# Designing a nanobody against Ac75

A methionine sits among the helices of Ac75, an Alphabaculovirus protein, offering a flexible, greasy side chain at an otherwise largely polar site. The same site holds a histidine, a lysine, a few isoleucines and several glutamines and aspartates.

The target sequence is: MDFFRNFVNQMVTSMPIVTKVAYVNVHIKNYMKELERDDTFRHKFITILQMFIDRQITVEDMCQIMDAVDGLKLTRRQIEYLVNRVYYNDHIILILQSYVRNHHLDDDQIDDLAQFLVHEINNAIIYAK

The starting binder is a 121-residue nanobody: QVQLVESGGGLVQAGGSLRLSCAASGFTSTNYMAWWYRQAPGKEREWVAAIYAPEGFTWYADSVKGRFTISRDNAKNTVYLQMNSLKPEDTAVYYCNVRILRGGRPAENYWGQGTQVTVSA

Structure prediction before any mutation:
Amino acid sequence: MDFFRNFVNQMVTSMPIVTKVAYVNVHIKNYMKELERDDTFRHKFITILQMFIDRQITVEDMCQIMDAVDGLKLTRRQIEYLVNRVYYNDHIILILQSYVRNHHLDDDQIDDLAQFLVHEINNAIIYAK
Amino acid sequence: QVQLVESGGGLVQAGGSLRLSCAASGFTSTNYMAWWYRQAPGKEREWVAAIYAPEGFTWYADSVKGRFTISRDNAKNTVYLQMNSLKPEDTAVYYCNVRILRGGRPAENYWGQGTQVTVSA
């Protein structure tokens, strides 16, 4: 599924931060709609996410799974940076836990996630070469 | 005393197939993840495939997608890697890794000793 690849590719553009946040917000919503349409894919996604939240798989494990995503324009070090930022961010972990429980995020949660992703991907590109 | 023993490696011509086995002893849980890794001479170890045993969900590195299939047989406590359409680039020592999942505790991580796969042109 190319959705995640396209999502990350857009983060490397030169758009203003506010524009990137709005773009990422729409893409998160679209990704959630794709998960709603495919129960098997959604269950697989939730399963790996739950194991990550519960510390049953490591940052390295998650990086290996993410590295298998076609078309990422991020280096392994940038992926590792991002996964660590999620792993140690209590607010983002609570958002992910809410999704795992409810199979849904409200608009405020989606906006917070979009702002986080834009900020941390920009930092990964600048500082984690 | 969990032990993992890989088998099924060997010499095969390009285009051929092999099936690797990773037999586990000393644990009874079906709640685990298993990985296959490989390491070619002079190269870094690389991830190949993963399986979440309870549901059978799988993940694959791009280099093996469509050619390799990871599976498990819980009755035999064994994880498999079916390798089809083998290329010389697949030549490596293949290692299995089992991560036993424990709710509320760190997962237990075990490695096998490896099995050699050699693919001739």
């Amino acid at each position: 599924m190319d959705f995640f690849r396209n999502f990350v590719n857009q983060m490397v553009t030169s758009m203003p931060i506010v524009t990137k946040v709005a773009y990422v917000n729409v893409h998160i919503k679209n990704y959630m709609k794709e998960l709603e349409r495919d129960d098997t894919f959604r269950h697989k996604f939730i399963t790996i996410l739950q194991m990550f939240i519960d510390r049953q798989i490591t940052v390295e494990d998650m990086c290996q799974i993410m590295d298998a995503v076609d078309g990422l324009k991020l280096t392994r070090r940038q992926i590792e940076y991002l996964v660590n930022r999620v792993y140690y961010n209590d607010h983002i972990i609570l958002i992910l836990q809410s999704y795992v429980r409810n199979h849904h995020l409200d608009d405020d949660q989606i906006d917070d996630l979009a702002q986080f992703l834009v900020h941390e991907i920009n930092n990964a590109i600048i500082y984690a070469k | 005393q969990v032990q993992l023993v890989e088998s099924g490696g060997g010499l095969v011509q390009a285009g051929g197939s092999l099936r690797l086995s990773c037999a586990a002893s000393g644990f009874t849980s079906t709640n685990y993840m298993a990985w296959w890794y490989r390491q070619a001479p002079g190269k870094e170890r690389e991830w190949v495939a993963a399986i979440y045993a309870p549901e059978g969900f799988t993940w694959y590195a791009d280099s093996v997608k469509g050619r390799f299939t990871i599976s498990r047989d819980n009755a035999k406590n064994t994880v498999y890697l079916q390798m089809n359409s083998l290329k010389p680039e697949d030549t490596a020592v293949y290692y299995c890794n089992v991560r036993i999942l424990r709710g509320g505790r760190p997962a237990e991580n075990y490695w096998g000793q490896g099995t050699q796969v050699t693919v001739s042109a």

Every structure here is a computed model of the two proteins together, and every outcome is a prediction from such models, not a measurement. Residues are numbered sequentially along each chain, not by an antibody scheme.

At the start, the binder's CDR2 loop lays Y52, F57 and W59 along the target helix that runs through H43, K44, T47, I48 and M51. From CDR1, M33 meets target M51 and W35 meets target D61, while CDR3 reaches target D61 and Q56. Each mutant is built on, and compared with, the best design so far, called the reference.

1. With Y52M and L101I, predicted binding is far weaker. In the reference, binder Y52 rests against target T47 and M51, while L101 only grazes target M51 and Q56. The mutant cannot be placed reliably on the target, so its contacts are unknown. Trading a flat ring for a flexible chain may be costly, but the two substitutions cannot be separated.

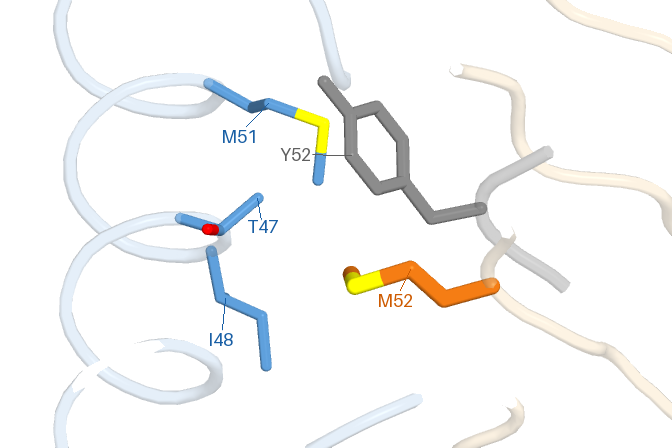
Y52M beside target T47, I48 and M51, with the old side chain in gray, the new one in orange and target residues in blue. Throughout, dashed lines are the polar contacts of just the one model drawn; the discussion ignores those that don't recur across predictions.

2. W35Y and R99N together are predicted to diminish binding sharply. Both original residues engage target D61, the tryptophan by packing and the arginine through a salt bridge. The mutant has no dependable pose, but a smaller ring and a short, neutral amide would plausibly leave that aspartate with less cover and no charged partner.

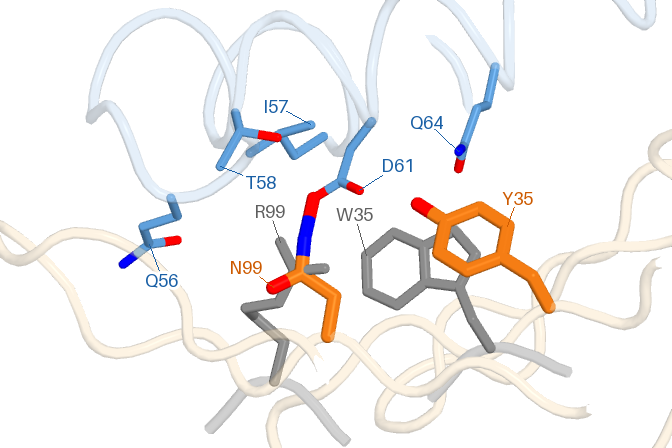
W35Y and R99N with target Q56, I57, T58, D61 and Q64.

3. A53V with R105Q is predicted to strengthen binding. Binder position 53 makes no lasting target contact before or after. Position 105 keeps its backbone hydrogen bond to target Q56, which evidently does not need an arginine side chain. Elsewhere, binder Y37 stops packing against target Q64. These contacts do not explain the gain. Both substitutions are carried forward in the new reference.

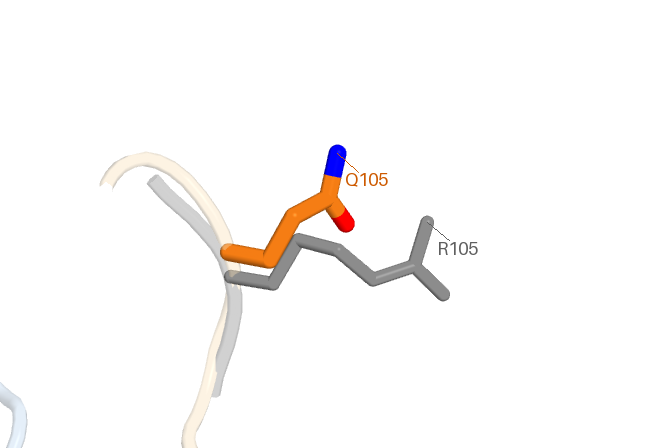
R105Q, with no target residue near enough to be drawn.

4. Adding A34V and G103P makes the modelled interaction stronger. Neither new residue touches the target consistently: the glycine's faint contact with target Q56 disappears, as does the packing of binder W47 against target A68. Valine may fill space within the nanobody and proline may stiffen CDR3, though both ideas are inferences from general chemistry. This mutant becomes the reference, carrying A34V, A53V, G103P and R105Q.

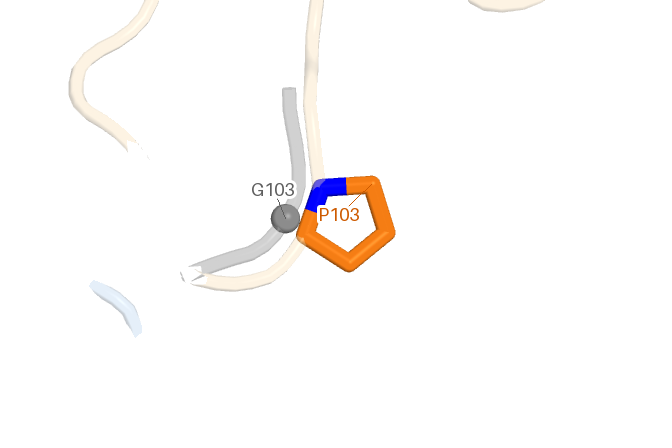
G103P, with no target residue within drawing distance.

5. Y52F paired with R99S is predicted to weaken binding greatly. No trustworthy pose emerges. Phenylalanine retains the ring that lies against target T47 and M51, whereas serine cannot reproduce the arginine's salt bridge to target D61. As in mutant 2, the missing charge is a reasonable suspect.

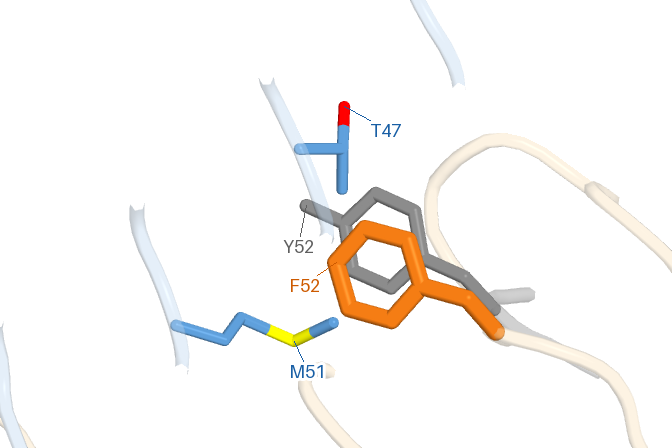
Y52F next to target T47 and M51.

6. For T58Y and L101Q, predicted binding is much weaker. In the reference, binder T58 forms a backbone hydrogen bond to target K44, and L101 by now sits snugly against target M51 and Q56. The mutant's placement is too uncertain to read contacts from. A polar glutamine may suit the methionine poorly, or a bulky tyrosine may disturb CDR2.

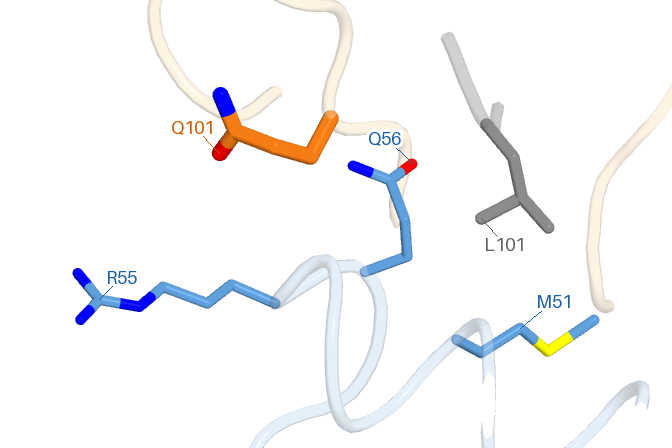
L101Q laid onto the earlier design's pose, with target M51, R55 and Q56.

7. Y52F with P106S leaves predicted binding about the same. Binder F52 covers target T47 and M51 as the tyrosine does, and position 106 still only brushes target Q56. A hydrogen bond that the reference makes between binder E55 and target H43 is lost at no evident cost. The tyrosine hydroxyl therefore looks dispensable, which points to R99S as the main problem in mutant 5. The reference is unchanged.

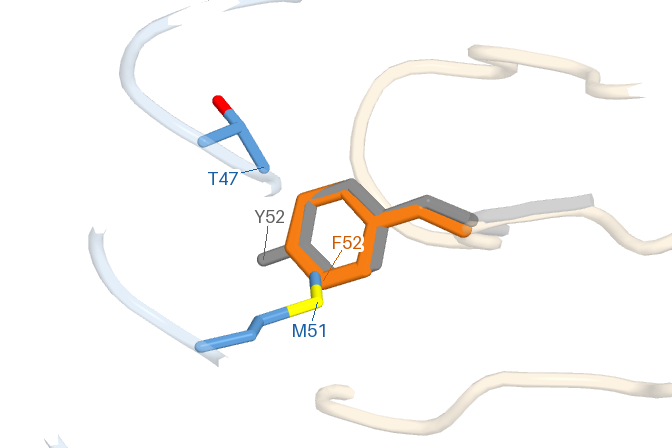
Y52F with target residues T47 and M51.

8. The modelled interaction gets far weaker with Y52S and Q105E. Serine no longer holds target T47 and M51, although E105 preserves the backbone hydrogen bond to target Q56. Three other contacts go: binder E55 with target H43, binder W59 with target I65, and the reference's salt bridge from binder K65 to target D70. Removing the ring may loosen the whole CDR2 side, and the added negative charge could also be unwelcome at an aspartate-rich site.

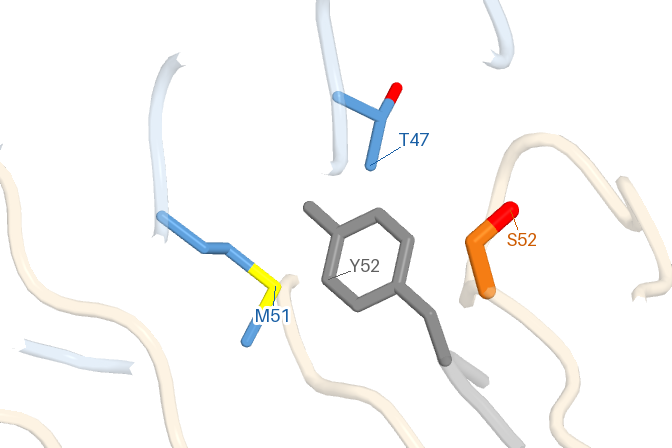
Y52S alongside target T47 and M51.

9. Combining Y52F with F57G is predicted to diminish binding severely. Binder F57 normally spans target H43, K44 and T47, and the mutant finds no convincing position on the target. Since Y52F is tolerated in mutant 7, the glycine is the likely cause. It removes a broad packing surface and makes the loop more flexible.

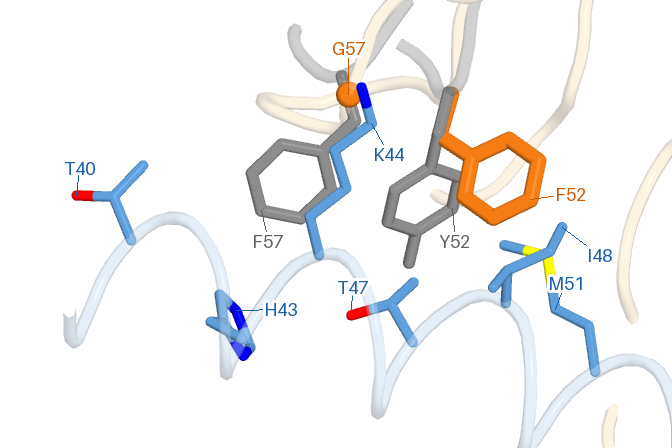
Y52F and F57G laid onto the earlier design's pose, with target T40, H43, K44, T47, I48 and M51.

10. R99S and R102Q make predicted binding far weaker. Binder Q102 keeps the backbone hydrogen bond to target Q56, but S99 loses the salt bridge to target D61 and finds no regular partner. Renewed packing of binder W47 against target A68 does not compensate. Two positive charges go at once here, yet the parallel with mutants 2 and 5 suggests that the one at position 99 matters.

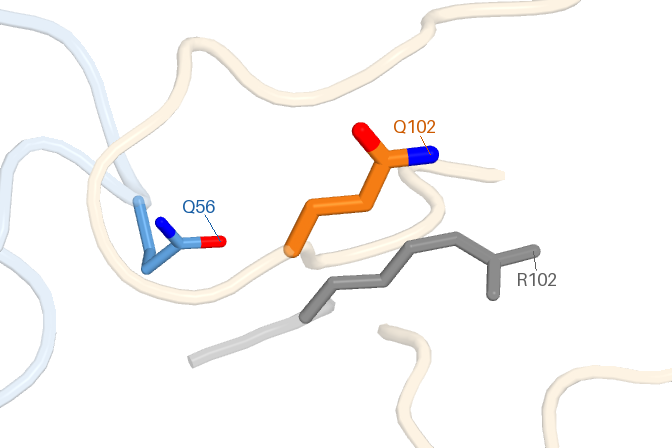
R102Q near target Q56.

11. V34A with E55N is predicted to weaken binding by a wide margin. Binder E55 both packs against target H43 and hydrogen-bonds to it, while the shorter asparagine merely skims target T47. Binder F57 also loses target T47, and binder K65 loses its salt bridge to target D70. Position 34 has no stable target contact either way, but V34A undoes part of mutant 4, so reduced internal support could contribute alongside the lost charge.

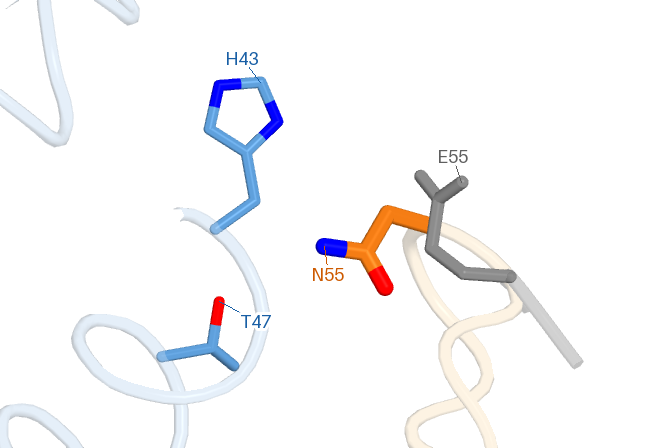
E55N with target H43 and T47.

12. With L101D and P106V, the modelled interaction gets much weaker. The leucine's packing against target M51 and Q56 shrinks to a glancing contact between aspartate and Q56. Binder V106 loses the proline's light touch on Q56, and the bond from binder E55 to target H43 goes too. A short, charged side chain is a poor match for methionine, which probably accounts for some of the drop.

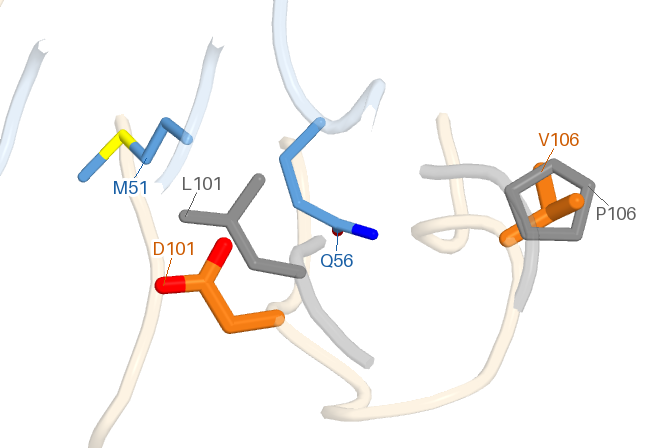
L101D and P106V beside target M51 and Q56.

13. Predicted binding is weaker for Y52K and L101Y, though the loss is less severe than in the previous mutant. Binder K52 still lies against target T47 and M51, presumably through its hydrocarbon stem, and Y101 still covers target M51 and Q56. Farther away, binder K65 moves its salt bridge from target D70 to D67 and loses its hydrogen bond to the backbone of target A68. Binder D62 comes close to the like-charged D67, and binder E55 loses its bond to target H43. The preserved packing may limit the damage.

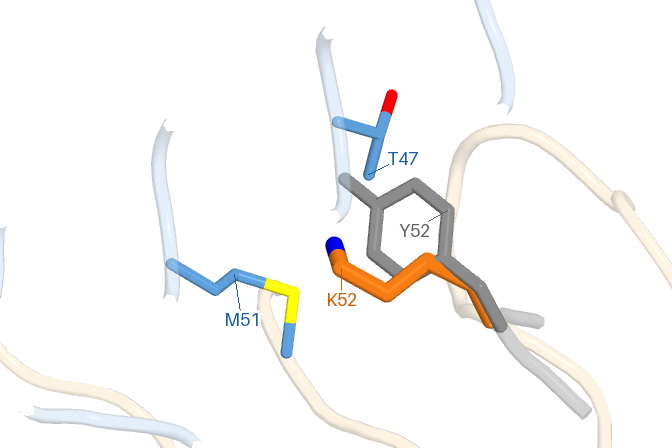
Y52K next to target T47 and M51.

14. Y52N and F57D are predicted to diminish binding heavily. Binder N52 leaves target M51 and hardly reaches T47. D57 hydrogen-bonds to target H43 and stays against K44, but gives up T47. Binder W35, W47 and W59 gain packing with target I57, A68 and T47 respectively, while the salt bridge from binder K65 to target D70 breaks. The new contacts apparently cannot replace two aromatic rings lying along the helix.

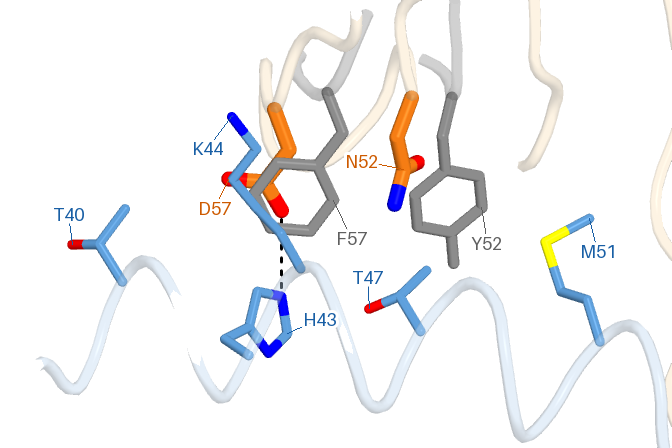
F57D and Y52N with target T40, H43, K44, T47 and M51.

15. F57G with P106E makes the modelled interaction far weaker. There is no reliable pose to inspect. Binder P106 has only a marginal contact with target Q56 to lose, whereas F57 covers target H43, K44 and T47. The echo of mutant 9 implicates the missing ring, although the new glutamate may add to the loss.

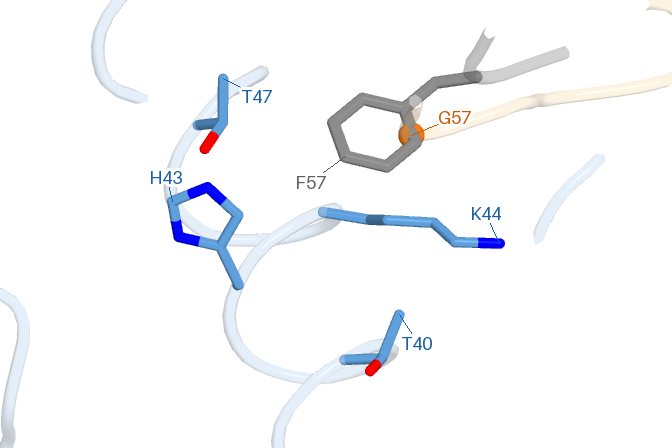
F57G with target T40, H43, K44 and T47.

16. With E55D and A107S, predicted binding is essentially unchanged. Binder D55 gives up target H43 and only grazes T47. S107 keeps the alanine's packing against target Q56 and adds a hydrogen bond to its backbone. The two changes may cancel, or both may be minor, as mutant 7 suggests for the H43 bond. Losing that bond is thus unlikely to explain mutant 11 alone. Neither substitution is kept.

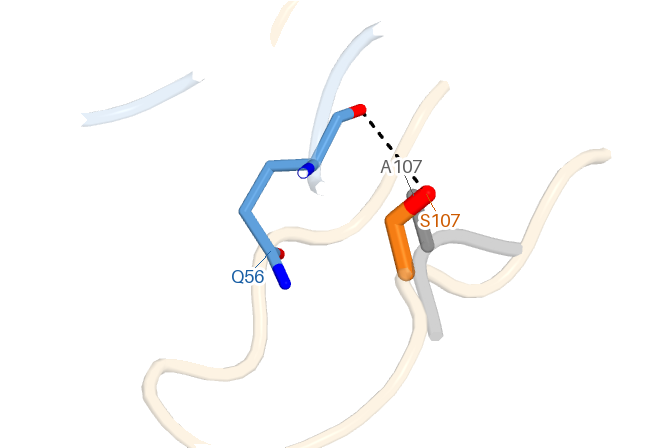
A107S beside target Q56.

The best design overall is mutant 4, which carries A34V, A53V, G103P and R105Q. Its predicted binding is far stronger than that of the starting nanobody, and its interface is modelled with moderate confidence.

Its sequence is: QVQLVESGGGLVQAGGSLRLSCAASGFTSTNYMVWWYRQAPGKEREWVAAIYVPEGFTWYADSVKGRFTISRDNAKNTVYLQMNSLKPEDTAVYYCNVRILRPGQPAENYWGQGTQVTVSA

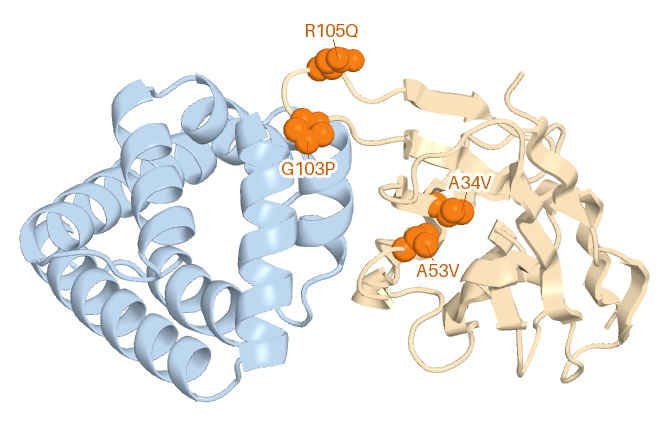
The whole final complex, with the target in pale blue, the binder in pale orange and the side chains that differ from the start as orange spheres.

The predictions favor a binder that lays aromatic rings along the target helix from H43 to M51. That means tyrosine or phenylalanine at binder position 52 and phenylalanine at 57, next to W59, which is never varied here. They also favor arginine at 99 to pair with target D61, with W35 alongside, and leucine at 101 against target M51 and Q56. Binder positions 102 and 105 hold Q56 through backbone hydrogen bonds that survive changes of side chain.

The predicted gains come with valines at 34 and 53, proline at 103 and glutamine at 105, none of which adds a direct contact, so they may work by shaping the loops. Because substitutions come in pairs, individual roles remain inferences. On that footing, the models argue against small or polar replacements for the rings at 52 and 57, a short neutral residue at 99, and a polar or acidic side chain such as glutamine or aspartate at 101, facing the target's methionine.